Scientist: How does a small helical binder hold on to a surface where acidic side chains lie among hydrophobic ones? The target is an antitoxin Xre/MbcA/ParS toxin-binding domain-containing protein from Photobacterium, and the binder has 76 residues.

Target sequence: MIKTKAEHRAALVRIEELWDTLPGTPEREELDALVDLVEAYEEEHCPIENLDEVQIPDDLFQLALEYFGSHEATTEWFFTKHVAMGLATPASICVTPKGTQRVQDEINKLKSGMCS

Starting binder: SNIIEEIERLIIEIEDTIRKMIIVYEKIQYLLEEKEKGEKNVEYKIEYYTPILKQLMRRLLRLTRELTDAIKELLQ

The two are predicted to dock like this:
Amino acid sequence: MIKTKAEHRAALVRIEELWDTLPGTPEREELDALVDLVEAYEEEHCPIENLDEVQIPDDLFQLALEYFGSHEATTEWFFTKHVAMGLATPASICVTPKGTQRVQDEINKLKSGMCS
Amino acid sequence: SNIIEEIERLIIEIEDTIRKMIIVYEKIQYLLEEKEKGEKNVEYKIEYYTPILKQLMRRLLRLTRELTDAIKELLQ
């Protein structure tokens, strides 16, 4: 049973190592078992959402990038759930003008604390 | 009758999975073309869709295994 994000990541790495295994081998049995475990975890924690286009306004991304310092950290922030946003991701609420303003306000709070 | 219903359900789920894979693949393909042209701010979209495509690929692997097992049961 996969219970943690670290276990999930490790299982994904192992699945990629095993992907081309032949049916009837122990390696394929391991692959099938890992796929079942990963899917159970993802159904609870990472369900496939609507396939609507993801769009973060360019100026908003750049504003956050100034604070986080890297594309990786900035992207992670936009796709992580935050209590300040009602346990929504910043990317998900950027679809409305009010949501975009709310994300901008949060970024500005972070940058203000940095200066204080 | 329940094995026949299970096979029909699995076929529907496989069709839905492939449809979603096509949608996500076409989004990634378009984004890769835009990246080749030098468009900015496309990399995070590629990073968003890539895990989704991999998730759908794993679902298809499981569904295909289950369909094979169900067909074997029907034919006994």

Colleague: It has to cover greasy groups without burying carboxylates unpaired. All the structures and outcomes here come from a model, so they are plausible but untested.

Scientist: The first candidate has valine in place of the binder's Glu39 and leucine in place of Glu47.

Colleague: It is predicted to bind better and becomes the parent sequence. Glu47, on the second helix, only grazes the target's Thr75, whereas leucine rests against His71, Glu72 and Thr75. The binder's Lys45 also gains a hydrogen bond to target Gln55. Loop position 39 makes no lasting contact either way, so leucine's added packing is the likelier cause, though the edits come together.

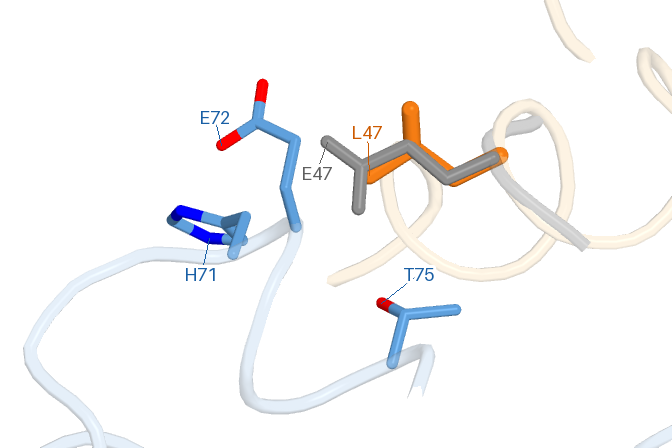
Leucine in place of binder Glu47 beside target His71, Glu72 and Thr75, with the old side chain gray, the new one orange and target residues blue. Each close-up shows one of several predicted models, with close polar atoms joined by dashes; the description keeps to bonds found in a majority of the models.

Scientist: What about histidine in place of Leu61 and glycine in place of Arg62?

Colleague: Predicted binding is about the same, so the parent stays. Histidine keeps leucine's contact with target Trp19, adds Val35 and hydrogen-bonds to Asp32. Glycine gives up arginine's salt bridge to target Glu39, and tends to destabilize helices. A gain and a loss may be cancelling.

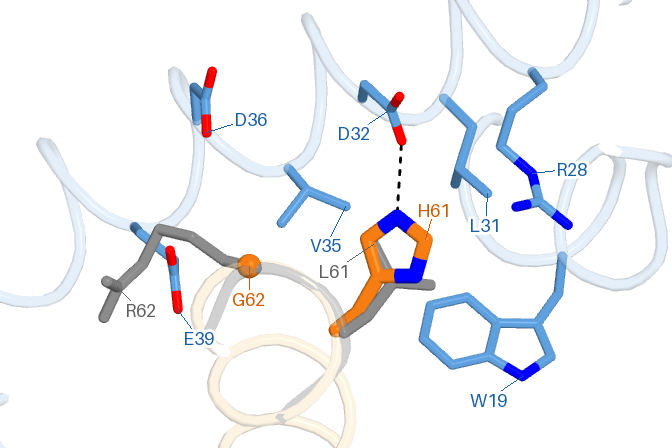
Histidine and glycine in place of binder Leu61 and Arg62, with target Trp19, Asp32, Val35 and Glu39 among the residues drawn.

Scientist: Threonine in place of Ile23, with methionine in place of Arg59?

Colleague: That candidate is predicted to bind far worse. Threonine, on the first helix, loses isoleucine's contact with target Leu51. Arg59 only brushes target Glu39 and Ile48, and methionine settles against that glutamate without a complementary charge. The salt bridge from binder Lys54 to target Glu16 also goes. Either edit could be responsible.

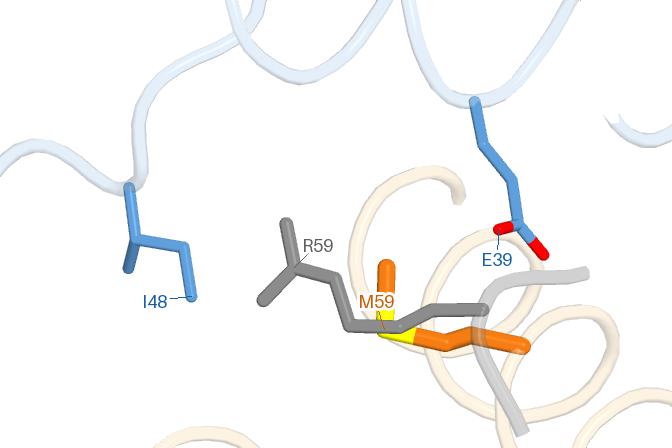
Methionine in place of binder Arg59, near target Glu39 and Ile48.

Scientist: Suppose we put isoleucine in place of Glu8, alanine in place of Tyr49 and histidine in place of Leu61.

Colleague: The prediction is better binding, and all three edits carry forward. His61 extends beyond target Trp19 to Arg28 and Leu31 and hydrogen-bonds to Asp32, this time with binder Arg62 retained. A polar ring plausibly suits this mixed patch. Ala49 gives up tyrosine's hydrogen bond to the backbone of target Asp52, and position 8 has no steady contact. Elsewhere, the binder's Tyr44 and Lys45 engage target Asp58, while its Lys20 and Ile23 leave target Leu51. No edit can take sole credit.

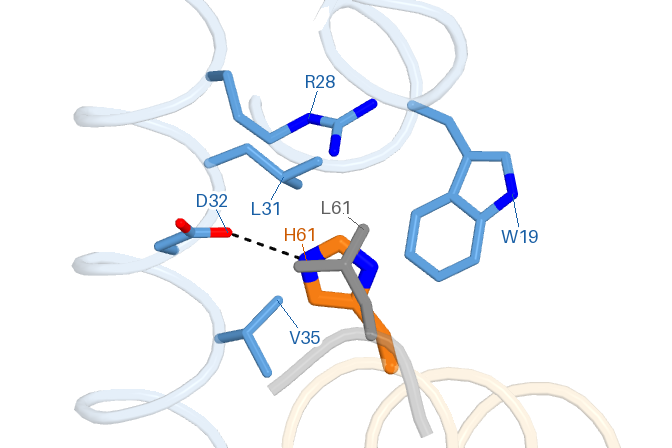
Histidine in place of binder Leu61, with target Trp19, Arg28, Leu31, Asp32 and Val35.

Scientist: How about tyrosine in place of both Ile52 and Leu56, and proline in place of Arg58?

Colleague: Far worse binding is predicted, and the model finds no reliable placement for the binder. In the parent, Ile52 meets target Phe79 and Leu56 meets target Ile48. Arg58 lies along the target's Ile15, Trp19, Val35 and Val38 and pairs with Glu42. Proline cannot do that and disrupts helices, so it is a strong suspect, though the tyrosines may contribute.

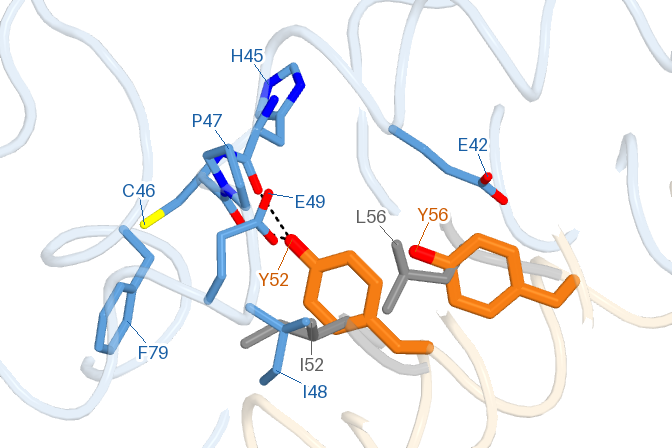
Tyrosine in place of binder Ile52 and Leu56, with target Glu42, Ile48 and Phe79 among the residues drawn.

Scientist: And tryptophan in place of Ala49, tyrosine in place of Ile52 and phenylalanine in place of Arg59?

Colleague: This one is also predicted to bind much worse. Tyr52 sits against target Ile48 instead of Phe79. Trp49 merely skims target Leu51 and Asp52, and Phe59 skims Glu39. The binder's Val24 and Lys27 lose target Leu51. The large rings apparently add little packing and may displace the binder.

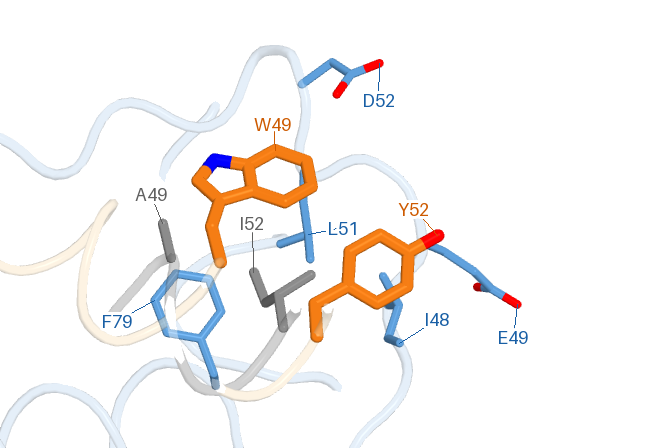
Tyrosine in place of binder Ile52 and tryptophan in place of Ala49, near target Ile48, Glu49, Leu51, Asp52 and Phe79.

Scientist: Next is isoleucine in place of Gln55, with histidine in place of Arg62.

Colleague: Predicted binding is far worse, with no dependable docking arrangement. Gln55 hydrogen-bonds to the target's Glu42 and Cys46 backbone, which isoleucine's side chain cannot do. Histidine is shorter than arginine and mostly neutral, so it is a poor partner for target Glu39. Since the earlier candidate with Gly62 holds level, I suspect the glutamine's loss more.

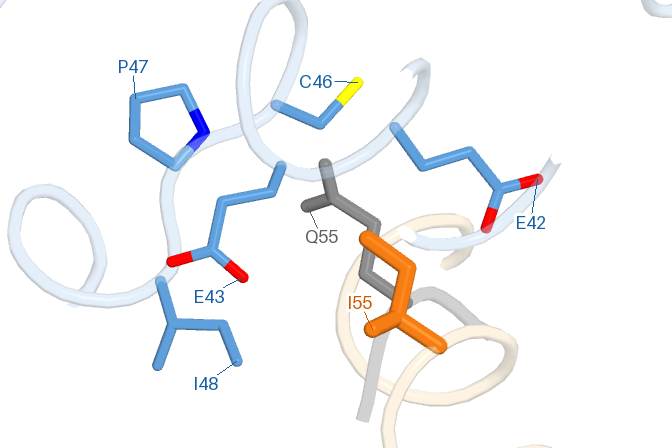
Isoleucine in place of binder Gln55, beside target Glu42, Glu43, Cys46, Pro47 and Ile48.

Scientist: What happens with isoleucine in place of both Met21 and Thr50?

Colleague: The pair is predicted to bind better and joins the parent sequence. Neither position, one on each helix, has a steady target contact before or after, so contacts don't explain it. An effect on the binder's own fold is possible.

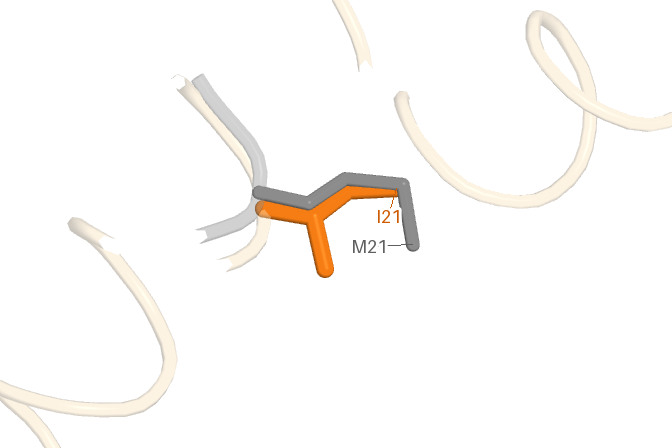
Isoleucine in place of binder Met21, with no target residue near enough to draw.

Scientist: Glycine in place of Asn2, tyrosine in place of Leu56 and lysine in place of Met57?

Colleague: It is predicted to bind worse, so the parent stands. Tyr56 contacts target Ile48 as leucine does, Lys57 grazes target Trp19 as methionine does, and position 2 stays off the interface. However, binder Lys27 loses target Leu51, and binder Tyr44 moves from target Asp58 to Ile56, which suggests a shifted fit.

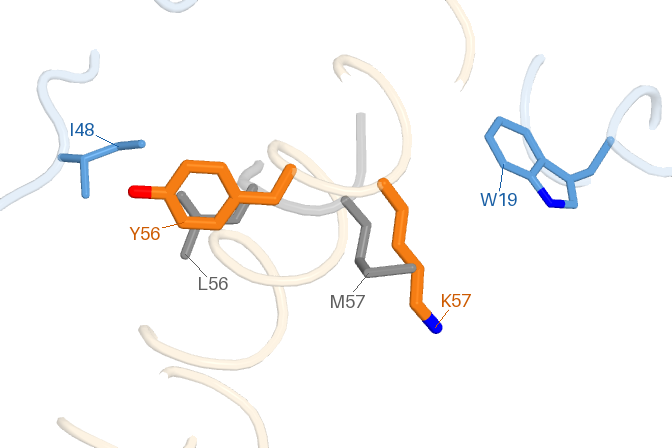
Tyrosine and lysine in place of binder Leu56 and Met57, with target Trp19 and Ile48.

Scientist: Take glutamine in place of Arg59 and glutamate in place of Arg65.

Colleague: That is predicted to bind far worse, and its position on the target is uncertain. Arg65 forms salt bridges with the target's Asp32 and Asp36, which glutamate would probably repel. Gln59 removes another positive charge near target Glu39.

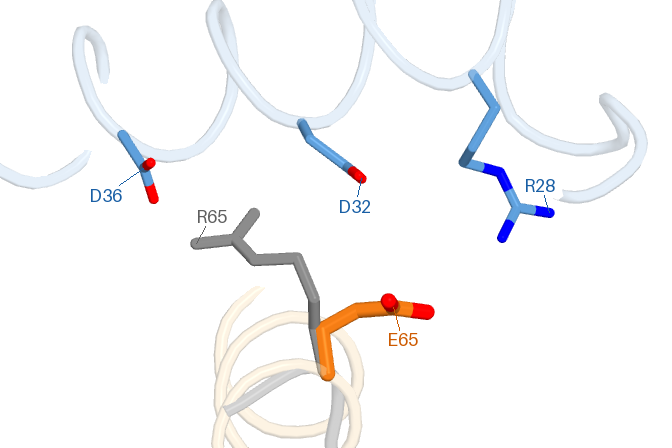
Glutamate in place of binder Arg65, overlaid on the parent's pose, with target Arg28, Asp32 and Asp36.

Scientist: What of valine in place of Ile3 and tyrosine in place of Leu56?

Colleague: Again the prediction is worse binding. Position 3 has no steady contact, and Tyr56 still meets target Ile48. Once more binder Tyr44 trades its hydrogen bond to target Asp58 for one to the Ile56 backbone, and the first helix loses packing against target Leu51. The recurring pattern points to the tyrosine's bulk, although that edit never appears alone.

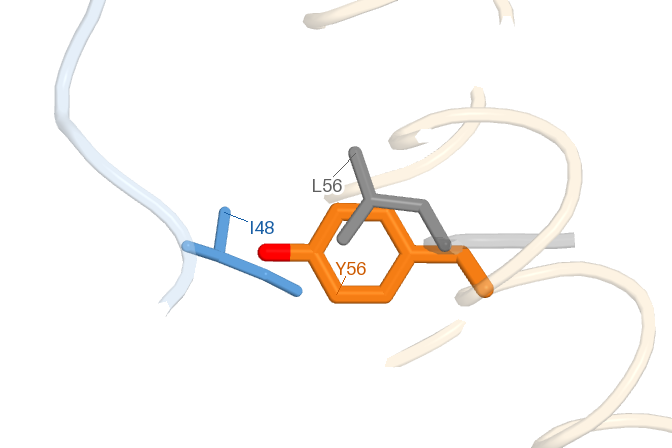
Tyrosine in place of binder Leu56, next to target Ile48.

Scientist: Glycine in place of Asn2, now with isoleucine in place of Glu15?

Colleague: Predicted binding is essentially unchanged, and neither edit is kept. Both positions are off the interface before and after. That makes Gly2 a less likely cause of the earlier decline.

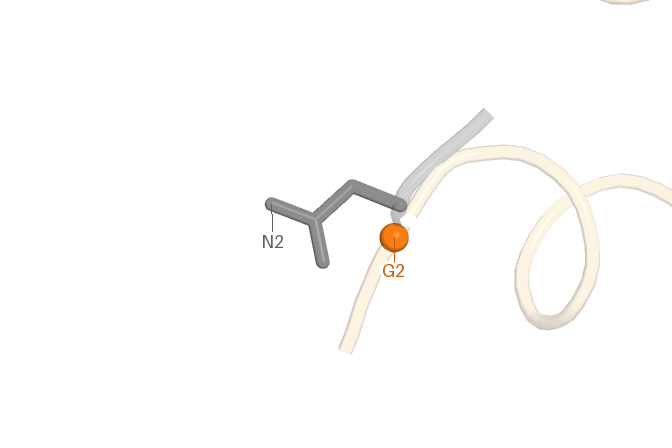
Glycine in place of binder Asn2, with no target residue within drawing range.

Scientist: How do lysine in place of Arg19 and methionine in place of Glu34 fare?

Colleague: They are predicted to bind about as well as the parent, which stays. At these first-helix positions, neither the old nor the new side chains steadily touch the target.

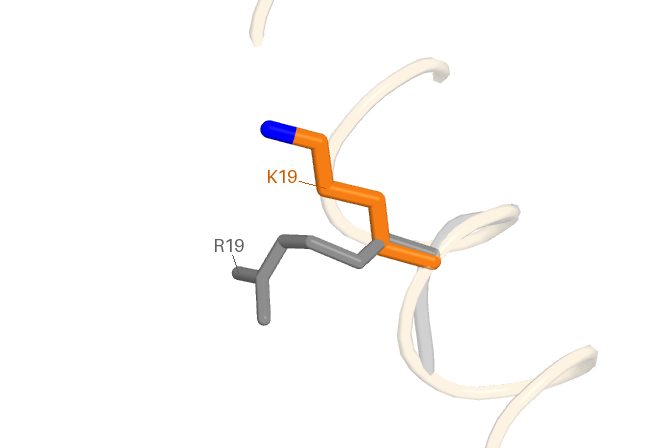
Lysine in place of binder Arg19, with no target residue close enough to show.

Scientist: Consider leucine in place of Arg59 and threonine in place of Arg65.

Colleague: The candidate is predicted to bind much worse, without a trustworthy pose. Threonine cannot replace the salt bridges to target Asp32 and Asp36, so charge reversal isn't needed for a large drop. Every candidate lacking Arg59 also fares badly, despite that residue's light contacts. Its charge may matter near this acidic surface, but it always changes alongside something else.

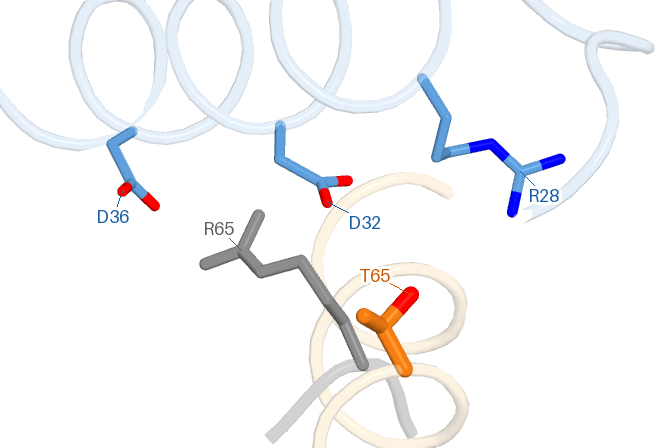
Threonine in place of binder Arg65, near target Arg28, Asp32 and Asp36.

Scientist: And asparagine in place of Tyr44, with aspartate in place of His61?

Colleague: Far worse binding is predicted, and the model cannot settle on a complex. Tyr44 lies against the target's Asp58 and Phe61 and hydrogen-bonds to Asp58, a reach asparagine probably lacks. Asp61 would put a negative charge beside target Asp32 and remove the ring that meets Trp19. Both could hurt.

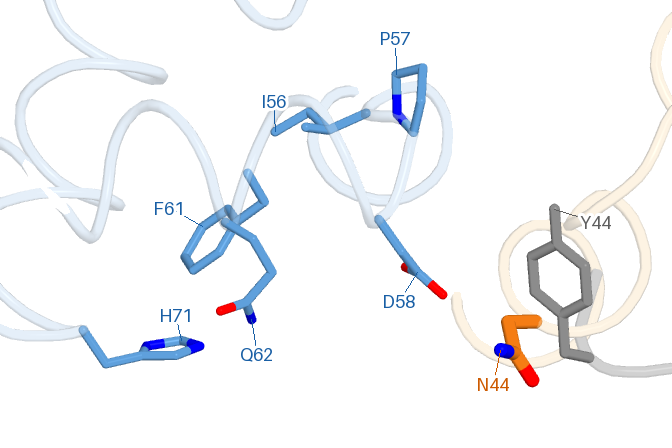
Asparagine in place of binder Tyr44, with target Asp58, Phe61 and His71 among the residues drawn.

Scientist: Glutamate in place of Asp16 and lysine in place of Ile23?

Colleague: Predicted binding hardly changes, so the parent is retained. Position 16 has no steady contact, and lysine only brushes target Asp52, as isoleucine does. In this parent, position 23 seems to be peripheral.

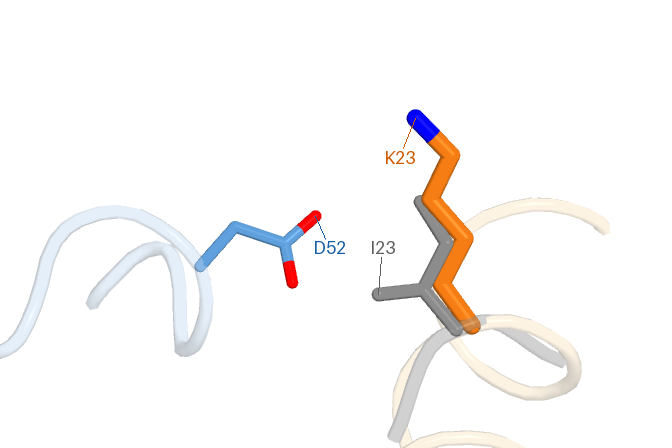
Lysine in place of binder Ile23, near target Asp52.

Scientist: Which design is best overall?

Colleague: The one carrying Ile8, Ile21, Val39, Leu47, Ala49, Ile50 and His61. It is predicted to bind far better than the starting binder, and its interface is modelled with confidence.

Final binder: SNIIEEIIRLIIEIEDTIRKIIIVYEKIQYLLEEKEKGVKNVEYKILYAIPILKQLMRRLHRLTRELTDAIKELLQ

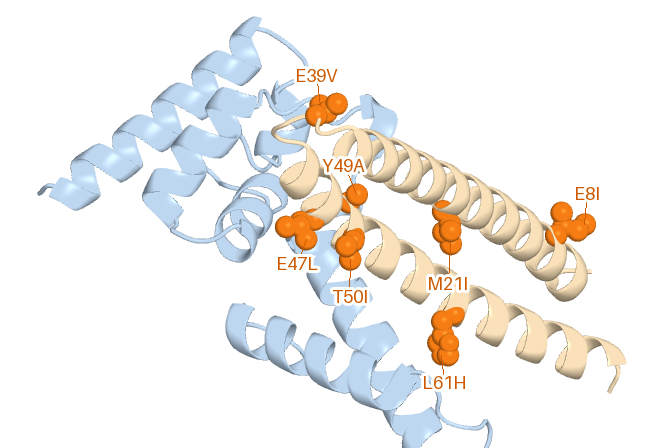
The whole final complex, with the target pale blue, the binder pale orange and side chains that differ from the start as orange spheres.

Scientist: So what does this target want from a binder?

Colleague: The predictions favor a second helix with long, positive side chains facing the target's acids: Lys45 to Asp58, Lys54 to Glu16, Arg58 to Glu42, Arg62 to Glu39, and Arg65 to Asp32 and Asp36, with Arg59 kept nearby. They favor binder Tyr44, Gln55 and His61, which combine packing with hydrogen bonds, to target Asp58, Glu42 and Asp32 respectively.

For packing, they favor binder Leu47 against target His71, Tyr48 and Ile52 against target Phe79, Leu56 against target Ile48, and the first helix's Val24 and Lys27 against target Leu51. Though drawn from combined edits, they argue against acids at binder positions 61 and 65, proline at 58, tyrosine at 52 or 56, and stripping away the interface's positive charges or hydrogen-bonding side chains.